# Antibody swaps against protein N-terminal glutamine amidohydrolase

The target is protein N-terminal glutamine amidohydrolase from Aphidomorpha.

Target sequence: MSSESEQSSSLVIPQKSDCMYTACFCEENIWQLAKLILDLNKSTPNMKCYVIFVSNYNKCVHLWNQNSSHNEGLVFWDYHVFLIVQHLDNTLVFDMDTRLPFPVPFAQYAKEAIREEFKESHSKRYFKVVDADVFVAQFSSDRNHMIEEGGWMSPPPPYPPILNEDKVHNLDNFISMDPSNEFGPVLNLEEFKARFS

Starting antibody Fv, numbered sequentially along each chain: VH: QVQLVQSGAEVKKPGASVKVSCKAFGYTFDKFNTHWVRQAPGQGLEWVGWISFYNGAARYAQKFQGRVTMTRDTSISTAYMELSRLRSDDTAVYYCARREFFTVTIVESWGQGTMVTVSS VL: DIQMTQSPSSVSASVGDRVTIACQASQYITNELNWYQQRPGKAPQLLIYAASSLQSGVPSRFSGSGSGTDFTLTINSLQPEDFATYYCQQTDSNPVTFGGGTKLEIK

The two are predicted to dock like this:
């Protein structure tokens, strides 16, 4: 019996073109996706959903197989956000900006998008693991970080800014890789791979 | 099995509006987007937008932004597309296409199309 | 907007022939590429999704390949019912866009 015949316990997954997407607003893209996946799967047993922030002190983290014209899709992000869903021993990655499938198995994403660290210690990448419920409920952004000289650095999403009940911009608290572990544990690459392998 | 049945053909004058309906019959799975796609006579396919039947969110192609509104009525399993300020180059067959969110297989159904003719 | 360039615009073939239709995206779209068949006077029908995955109920003589920007639909051993217009569609980003179509005619 294939996994496709287990529809009553199956993960419900939107196709990529059915998701809200706005270039340069990766945290809001993943907020919308996380909310959708949690809502779609309220009765899906044994599903766990995590929002991953990848960043470092220098705000310069590399990933391969990103949507770009560069060789092997190498992009340097100040931070990047993607979603991990675990269900029935499967670990799936949803990255809205990858050249890899949507979703892609974690082993493939780790091998082909994350790869290894560069030699320099300041280039090491850190991964904050945030429960998706926490991110959806507590994330707030006024989007002011995307405004300069009286204009948008990139066109904003067509929906209003995401504001929790306290209406306090807190994007930087999610991006921060300080050892305080606010919103979730901060893992190095080896710990991150071990956690989701 | 789901069948999508669209409202009948419409003849409109420039400047008018048209509202096309797309009603689902049979099994109703509510986790899907309804896409609207049009095809001018003798031409290819052009995406107009989608509306989520699940939560009402919508995205429109830029050229229709400000002229199109997509809605749905979940109680009668019906999606709607309204296009305003019609012009002759809006003459086309308008299709609804239902794309269920993935579970174990991809499920996609198309309506039969609605001819909208815009002429003076 | 992502432009989808389909070639050829038409092809004449006989029952039993192998036909290949090409589709090229103006930018990288991963495997987010669908193929549709449209018979005259009918709505399009999905044949292949995610570049190479065959939709349920579609005969195995249809296959898709490619990733990134270059994609191919192949029909092995054409049948009379395969004479139709074929469209590729990218599903990577909005607006969703279609190729210009390839009309497959009986020779």
């Amino acid at each position: 019996m294939s996994s496709e015949s287990e529809q009553s316990s199956s993960l419900v997954i939107p196709q990529k073109s059915d998701c809200m997407y706005t270039a340069c607003f990766c945290e809001e893209n993943i907020w919308q996706l996380a909310k959708l996946i949690l809502d779609l799967n309220k009765s899906t047993p044994n599903m766990k959903c995590y929002v991953i922030f990848v960043s470092n002190y220098n705000k310069c983290v590399h990933l391969w197989n990103q949507n770009s014209s560069h060789n092997e899709g190498l992009v340097f992000w100040d931070y990047h956000v993607f979603l991990i869903v675990q269900h029935l021993d499967n670990t799936l990655v949803f990255d809205m900006d990858t050249r890899l499938p949507f979703p892609v198995p974690f082993a493939q994403y780790a091998k082909e998008a994350i790869r290894e660290e560069f030699k320099e210690s300041h280039s090491k990448r850190y991964f904050k693991v945030v429960d998706a419920d926490v991110f959806v409920a507590q994330f707030s952004s006024d989007r002011n970080h995307m405004i300069e000289e009286g204009g948008w650095m990139s066109p904003p999403p067509p929906y209003p800014p995401i504001l929790n009940e306290d209406k306090v911009h807190n994007l930087d608290n999610f991006i921060s890789m300080d050892p305080s572990n606010e919103f979730g544990p901060v893992l190095n690459l080896e710990e991150f791979k071990a956690r989701f392998s | 099995q789901v069948q999508l049945v669209q409202s009948g053909a419409e003849v409109k004058k420039p400047g008018a509006s048209v509202k096309v309906s797309c009603k689902a019959f049979g099994y109703t799975f509510d986790k899907f987007n309804t896409h609207w796609v049009r095809q001018a006579p003798g031409q290819g396919l052009e995406w107009v937008g989608w509306i989520s039947f699940y939560n009402g969110a919508a995205r429109y192609a830029q050229k229709f932004q400000g002229r199109v509104t997509m809605t749905r009525d979940t109680s009668i399993s019906t999606a709607y597309m309204e296009l305003s300020r019609l012009r002759s180059d809006d003459t086309a067959v308008y299709y609804c296409a239902r794309r269920e969110f993935f579970t174990v297989t991809i499920v996609e159904s198309w309506g039969q199309g609605t001819m909208v003719t815009v002429s003076s | 907007d992502i432009q989808m360039t389909q070639s050829p615009s038409s092809v004449s073939a006989s029952v039993g022939d192998r036909v290949t239709i090409a589709c090229q995206a103006s930018q990288y779209i991963t495997n987010e590429l669908n193929w549709y068949q449209q018979r005259p006077g009918k709505a399009p029908q999905l044949l292949i999704y995610a570049a190479s995955s065959l939709q349920s109920g579609v005969p195995s003589r249809f296959s898709g390949s490619g990733s990134g920007t270059d994609f191919t639909l192949t029909i092995n051993s054409l049948q009379p019912e395969d004479f139709a217009t074929y469209y590729c569609q990218q599903t990577d980003s909005n607006p969703v866009t279609f190729g210009g179509g390839t009309k497959l005619e009986i020779k």

Every structure and binding outcome here is computed rather than measured.

## The light chain loops and CDR-H3

Q: Determine whether predicted binding rises after light D92F.

A: No, it falls. The aspartate forms a salt bridge with target K16, whereas phenylalanine only rests against that lysine. New hydrogen bonds to target S17 apparently cannot make up for the missing charge pair. The starting design remains the baseline.

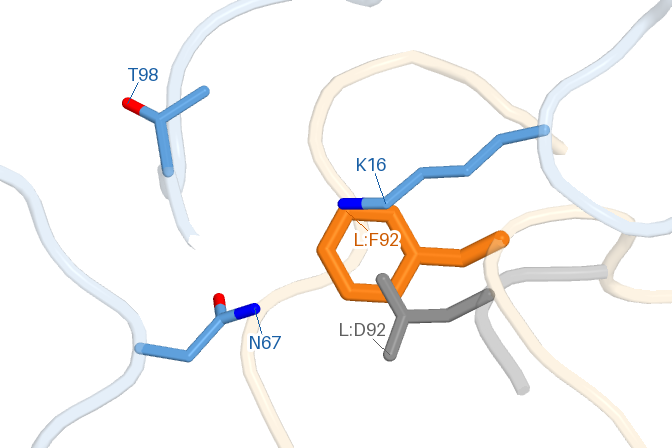
Light D92F is shown near target K16, with the old side chain gray, the new one orange and target residues blue. Only one of the repeated predictions is pictured each time, with dashes for its possible hydrogen bonds; the description keeps to bonds found in a majority of the models.

Q: Claim: heavy F101I with heavy I106Y makes a better predicted binder than the baseline. Agree or disagree?

A: Disagree; it is predicted to bind far worse. Heavy F101 lies against target P14, D18 and L40, while heavy I106 only grazes target Q15. The new design cannot be placed reliably. Losing the aromatic ring is a plausible cause, though neither swap is tested alone.

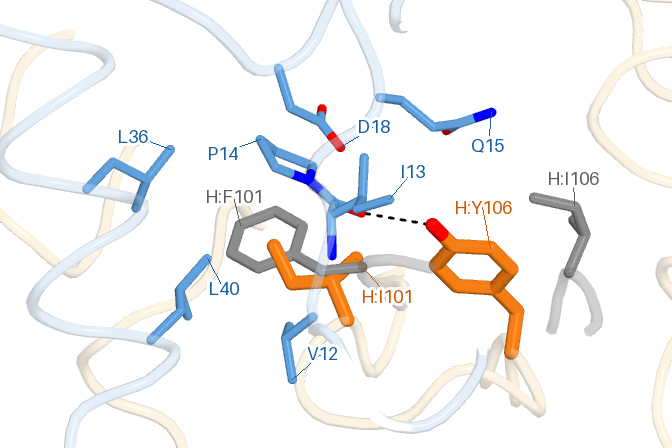
Heavy F101I and I106Y appear with target P14, Q15, D18 and L40.

Q: Do heavy V104Y, light Y28Q and light T91Y compromise recognition of the target?

A: Yes, predicted recognition is badly compromised, and no dependable complex emerges. Light Y28 had leaned on target R99, while the other two positions made little or no contact. Lost packing or crowding by the new tyrosines could be responsible.

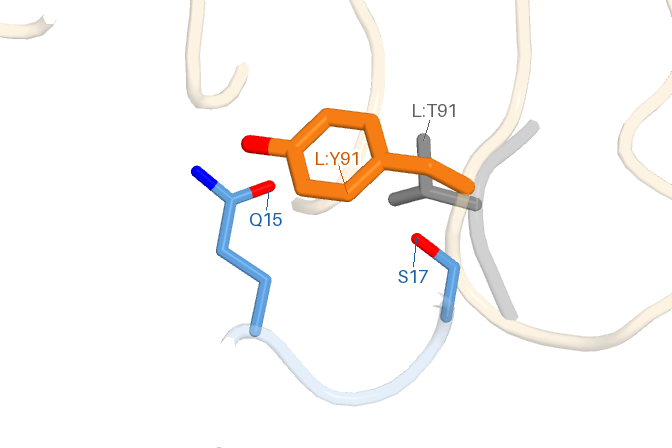
Light T91Y appears with target Q15 and S17.

Q: Does modelled binding rise after light N31V, T91L and N94S?

A: No, it falls. All three positions had little or no contact. Now light V31 reaches target P101, light L91 engages target Q15 and S17, and light S94 skims S17. But the antibody shifts, and heavy N33 and W50 lose hydrogen bonds to the target backbone, which may outweigh those gains.

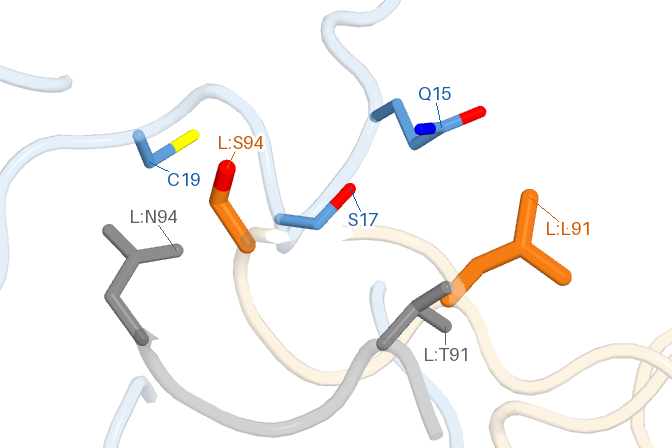
Light T91L and N94S appear with target Q15, S17 and C19.

## CDR-H2 and CDR-H1

Q: Claim: heavy R59M makes a better predicted binder than the baseline. Agree or disagree?

A: Agree, it is predicted to bind better. Arginine touches target M20 and P158 and hydrogen-bonds to the backbone of target Y21. Methionine keeps only the M20 contact, so the gain may come from placing a nonpolar side chain, rather than a charge, against a nonpolar neighbour. This design becomes the baseline.

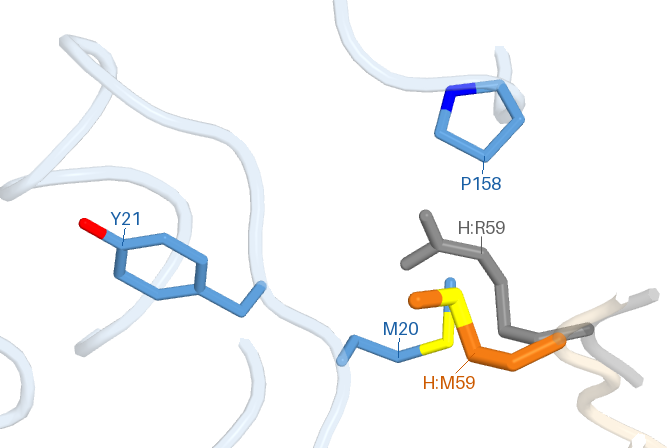
Heavy R59M appears with target M20, Y21 and P158.

Q: Does heavy K31V compromise recognition?

A: Yes, predicted recognition suffers severely. Lysine lies along target L40 and hydrogen-bonds to its backbone; with valine, the antibody finds no convincing position. A short, branched side chain probably lacks the reach, and it has no polar tip.

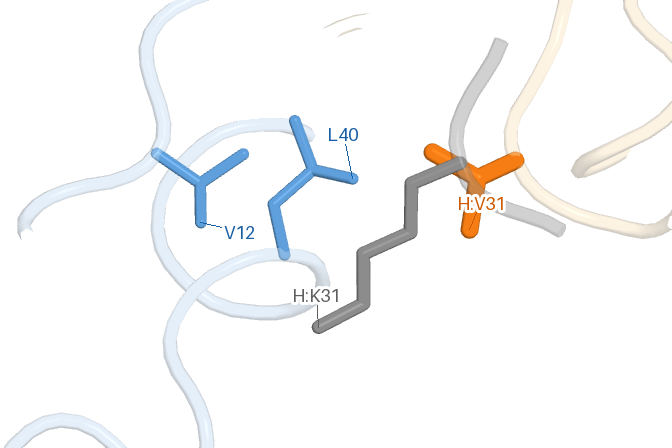
Heavy K31V appears with target V12 and L40.

## Around target Q15, D18 and L40

Q: Determine whether predicted binding rises after heavy R99G with light T30I.

A: No, it falls steeply, leaving the binding geometry uncertain. In the baseline, heavy R99 hydrogen-bonds to target Q15 and forms a salt bridge with target D18, while light T30 touches the target's own R99 and L100. Glycine cannot replace either arginine bond, although the light swap may share the blame.

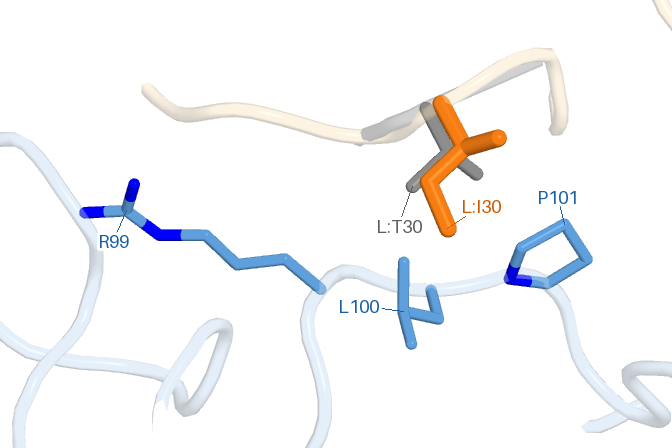
Light T30I, overlaid on the earlier pose, appears with target R99, L100 and P101.

Q: Claim: heavy N55W, A58F and R99T together improve on the baseline. Agree or disagree?

A: Disagree; computed binding is far worse. Heavy N55 and A58 only brushed the target, and the large rings add no firm contact. Threonine gives up the bonds to target Q15 and D18. The antibody also moves, and heavy W50 loses its packing against target D18 and C19.

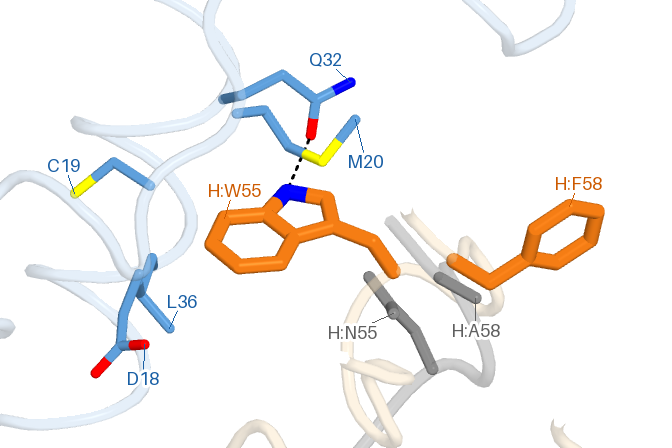
Heavy N55W and A58F appear with target M20, Q32 and L36, with the old binder overlaid on the new pose.

Q: Does heavy K31F compromise recognition?

A: Yes, modelled recognition is heavily compromised, with no trustworthy placement. Phenylalanine cannot make lysine's hydrogen bond to the target L40 backbone. Since small and large nonpolar residues both fare badly here, flexibility or a charged tip probably matters.

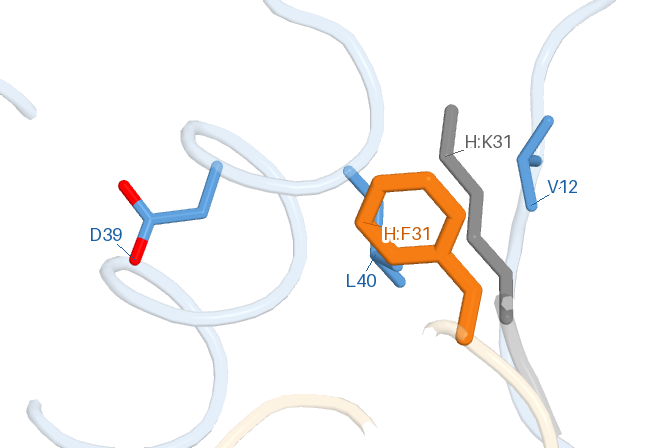
Heavy K31F, overlaid on the earlier pose, appears with target V12, D39 and L40.

Q: Does predicted binding rise after heavy R99S with light T30W?

A: No, it falls sharply, and the complex is poorly defined. Serine is probably too short to reach target Q15 and D18, and tryptophan may crowd target R99 and L100. Every design replacing heavy R99 has done far worse, though always alongside other swaps.

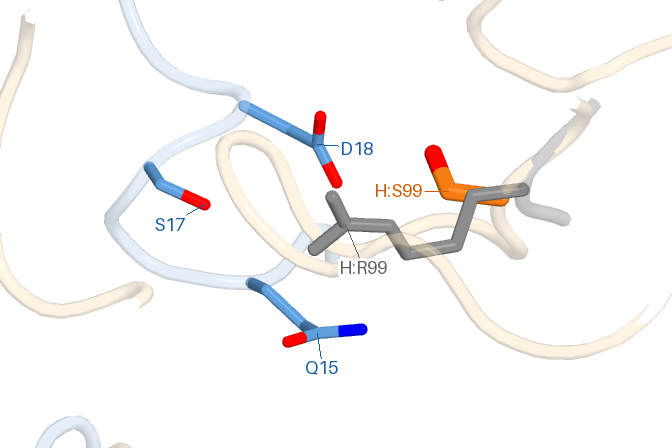
Heavy R99S, overlaid on the earlier pose, appears with target Q15, S17 and D18.

Q: Claim: light D92E makes a better predicted binder than the baseline. Agree or disagree?

A: Disagree; it is predicted to bind far worse. Glutamate keeps the salt bridge to target K16 and adds packing, while heavy R99 loses its bridge to target D18. These contacts hardly explain so large a drop, but preserving charge is evidently not enough.

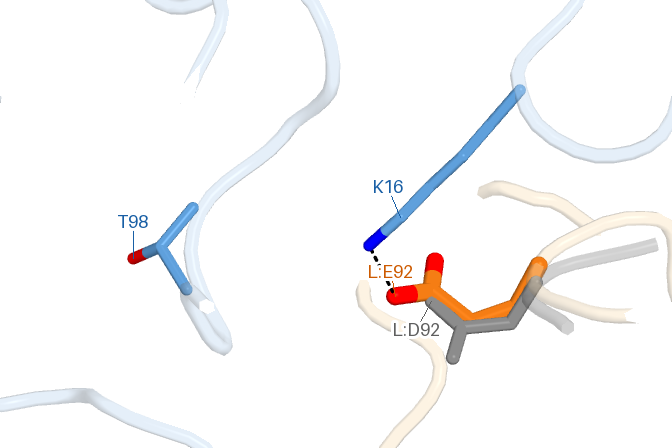
Light D92E appears with target K16 and T98.

Q: Do heavy A57Q and F101W compromise recognition?

A: No, predicted recognition improves. Where alanine grazed target M20, glutamine settles against it and hydrogen-bonds to target Q32. Tryptophan keeps the contacts with target P14 and L40, adds L36 and D18, and hydrogen-bonds to D18, as its ring NH allows. Either swap could drive the gain, which comes despite losing the heavy K31 hydrogen bond and heavy R99 salt bridge. Both join the baseline.

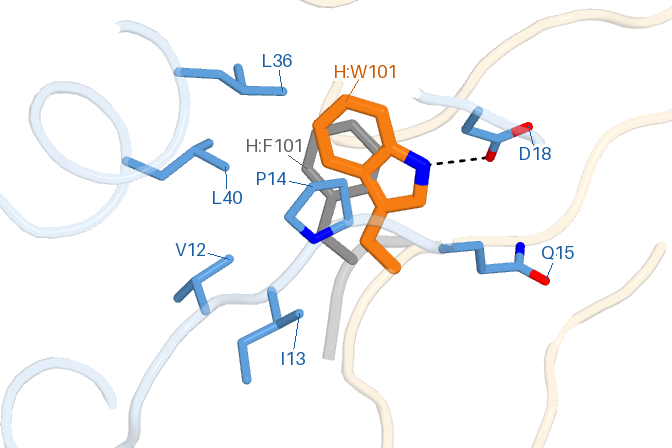
Heavy F101W appears with target P14, D18, L36 and L40.

## The CDR-H3 tip and the light chain

Q: Determine whether predicted binding rises after heavy F102Y with light T30S.

A: No, it stays about flat. Tyrosine loses a faint contact with target I13, and serine touches target P101 where threonine touched R99 and L100. These positions seem to tolerate modest changes. Neither swap is carried forward from this design.

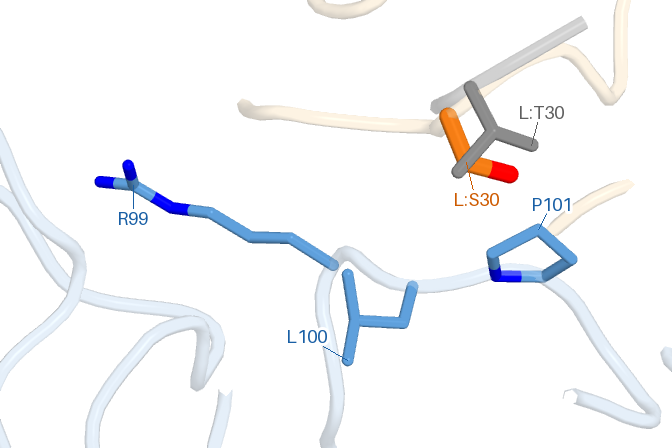
Light T30S appears with target R99, L100 and P101.

Q: Claim: heavy F29S, heavy F102Y and light V96R together improve on the baseline. Agree or disagree?

A: Agree, the design is predicted to bind better. Valine scarcely reached target S17; arginine lies against it, hydrogen-bonds to target Q15 and S17, and forms a salt bridge with target D18. A long, positive side chain suits this polar, acidic patch. Neither heavy swap makes lasting contact, so light V96R is the likeliest contributor, although it is not isolated. All three join the baseline.

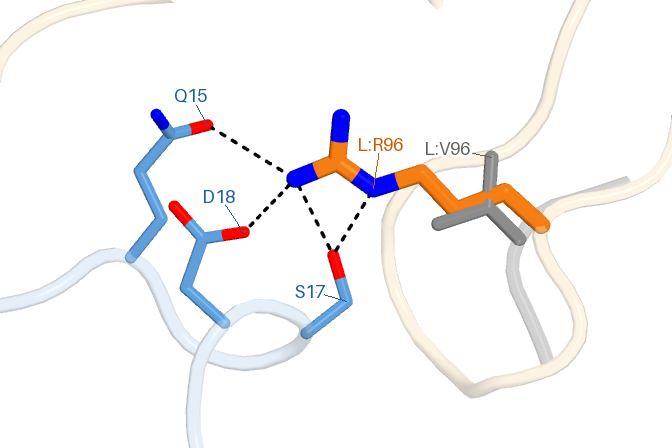
Light V96R appears with target Q15, S17 and D18.

## The heavy chain around target D18 and M20

Q: Does heavy W50H compromise recognition?

A: Yes, computed recognition is severely compromised, and no reliable arrangement is found. Tryptophan spans target D18, C19 and M20 and hydrogen-bonds to the backbone of target S17. Histidine can also donate a hydrogen bond, but its smaller ring probably cannot cover this stretch.

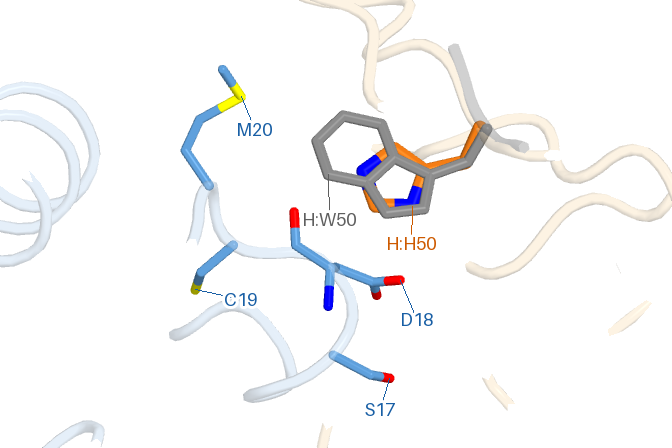
Heavy W50H appears with target S17, D18, C19 and M20.

Q: Does predicted binding rise after heavy Q57I and W101T?

A: No, it falls a long way. Isoleucine keeps target M20 and adds Y159 but loses the hydrogen bond to Q32. Threonine still touches target D18, yet gives up the hydrogen bond to it and the packing against P14 and L40. The antibody shifts, and either swap may contribute.

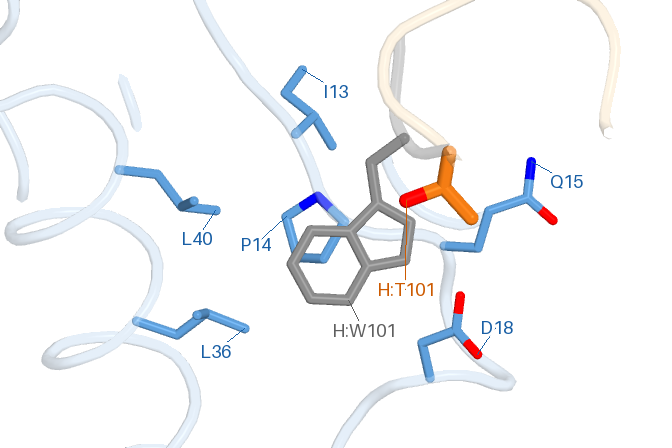
Heavy W101T appears with target P14, D18, L36 and L40.

## The whole interface

The best design carries heavy F29S, A57Q, R59M, F101W and F102Y, plus light V96R. It is predicted to bind far better than the start, and its interface is modelled with confidence.

Final sequence: VH: QVQLVQSGAEVKKPGASVKVSCKAFGYTSDKFNTHWVRQAPGQGLEWVGWISFYNGQAMYAQKFQGRVTMTRDTSISTAYMELSRLRSDDTAVYYCARREWYTVTIVESWGQGTMVTVSS VL: DIQMTQSPSSVSASVGDRVTIACQASQYITNELNWYQQRPGKAPQLLIYAASSLQSGVPSRFSGSGSGTDFTLTINSLQPEDFATYYCQQTDSNPRTFGGGTKLEIK

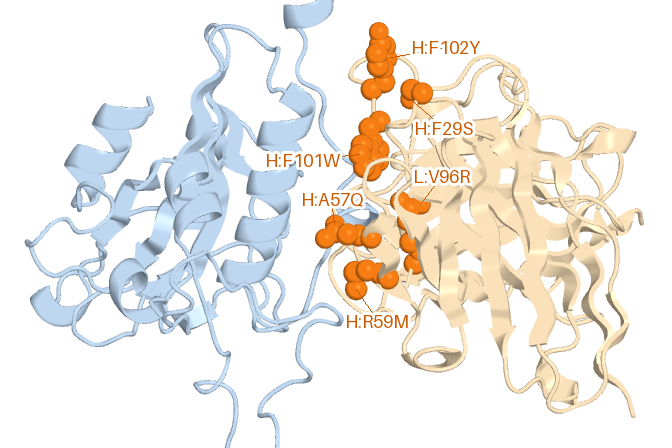
The final complex shows the target in pale blue, the binder in pale orange and side chains that differ from the start as orange spheres.

The predictions favor surrounding the target's Q15 to M20 stretch with polar partners and broad rings. Heavy N33, H35 and W101 hydrogen-bond to target D18, while light R96 pairs with its charge. Heavy R99 reaches target Q15, light D92 pairs with target K16, and heavy W50 covers target D18 to M20.

Around that centre, they favor uncharged heavy M59 and Q57 against target M20, with heavy K31 and aromatic Y54 against target L40.

They disfavor nonpolar replacements for heavy K31, a smaller ring at heavy W50, and even glutamate at light D92. On the less direct evidence of combined swaps, they also discourage shortening heavy R99, removing the ring at heavy position 101, and adding bulk that wins peripheral contacts while displacing central ones.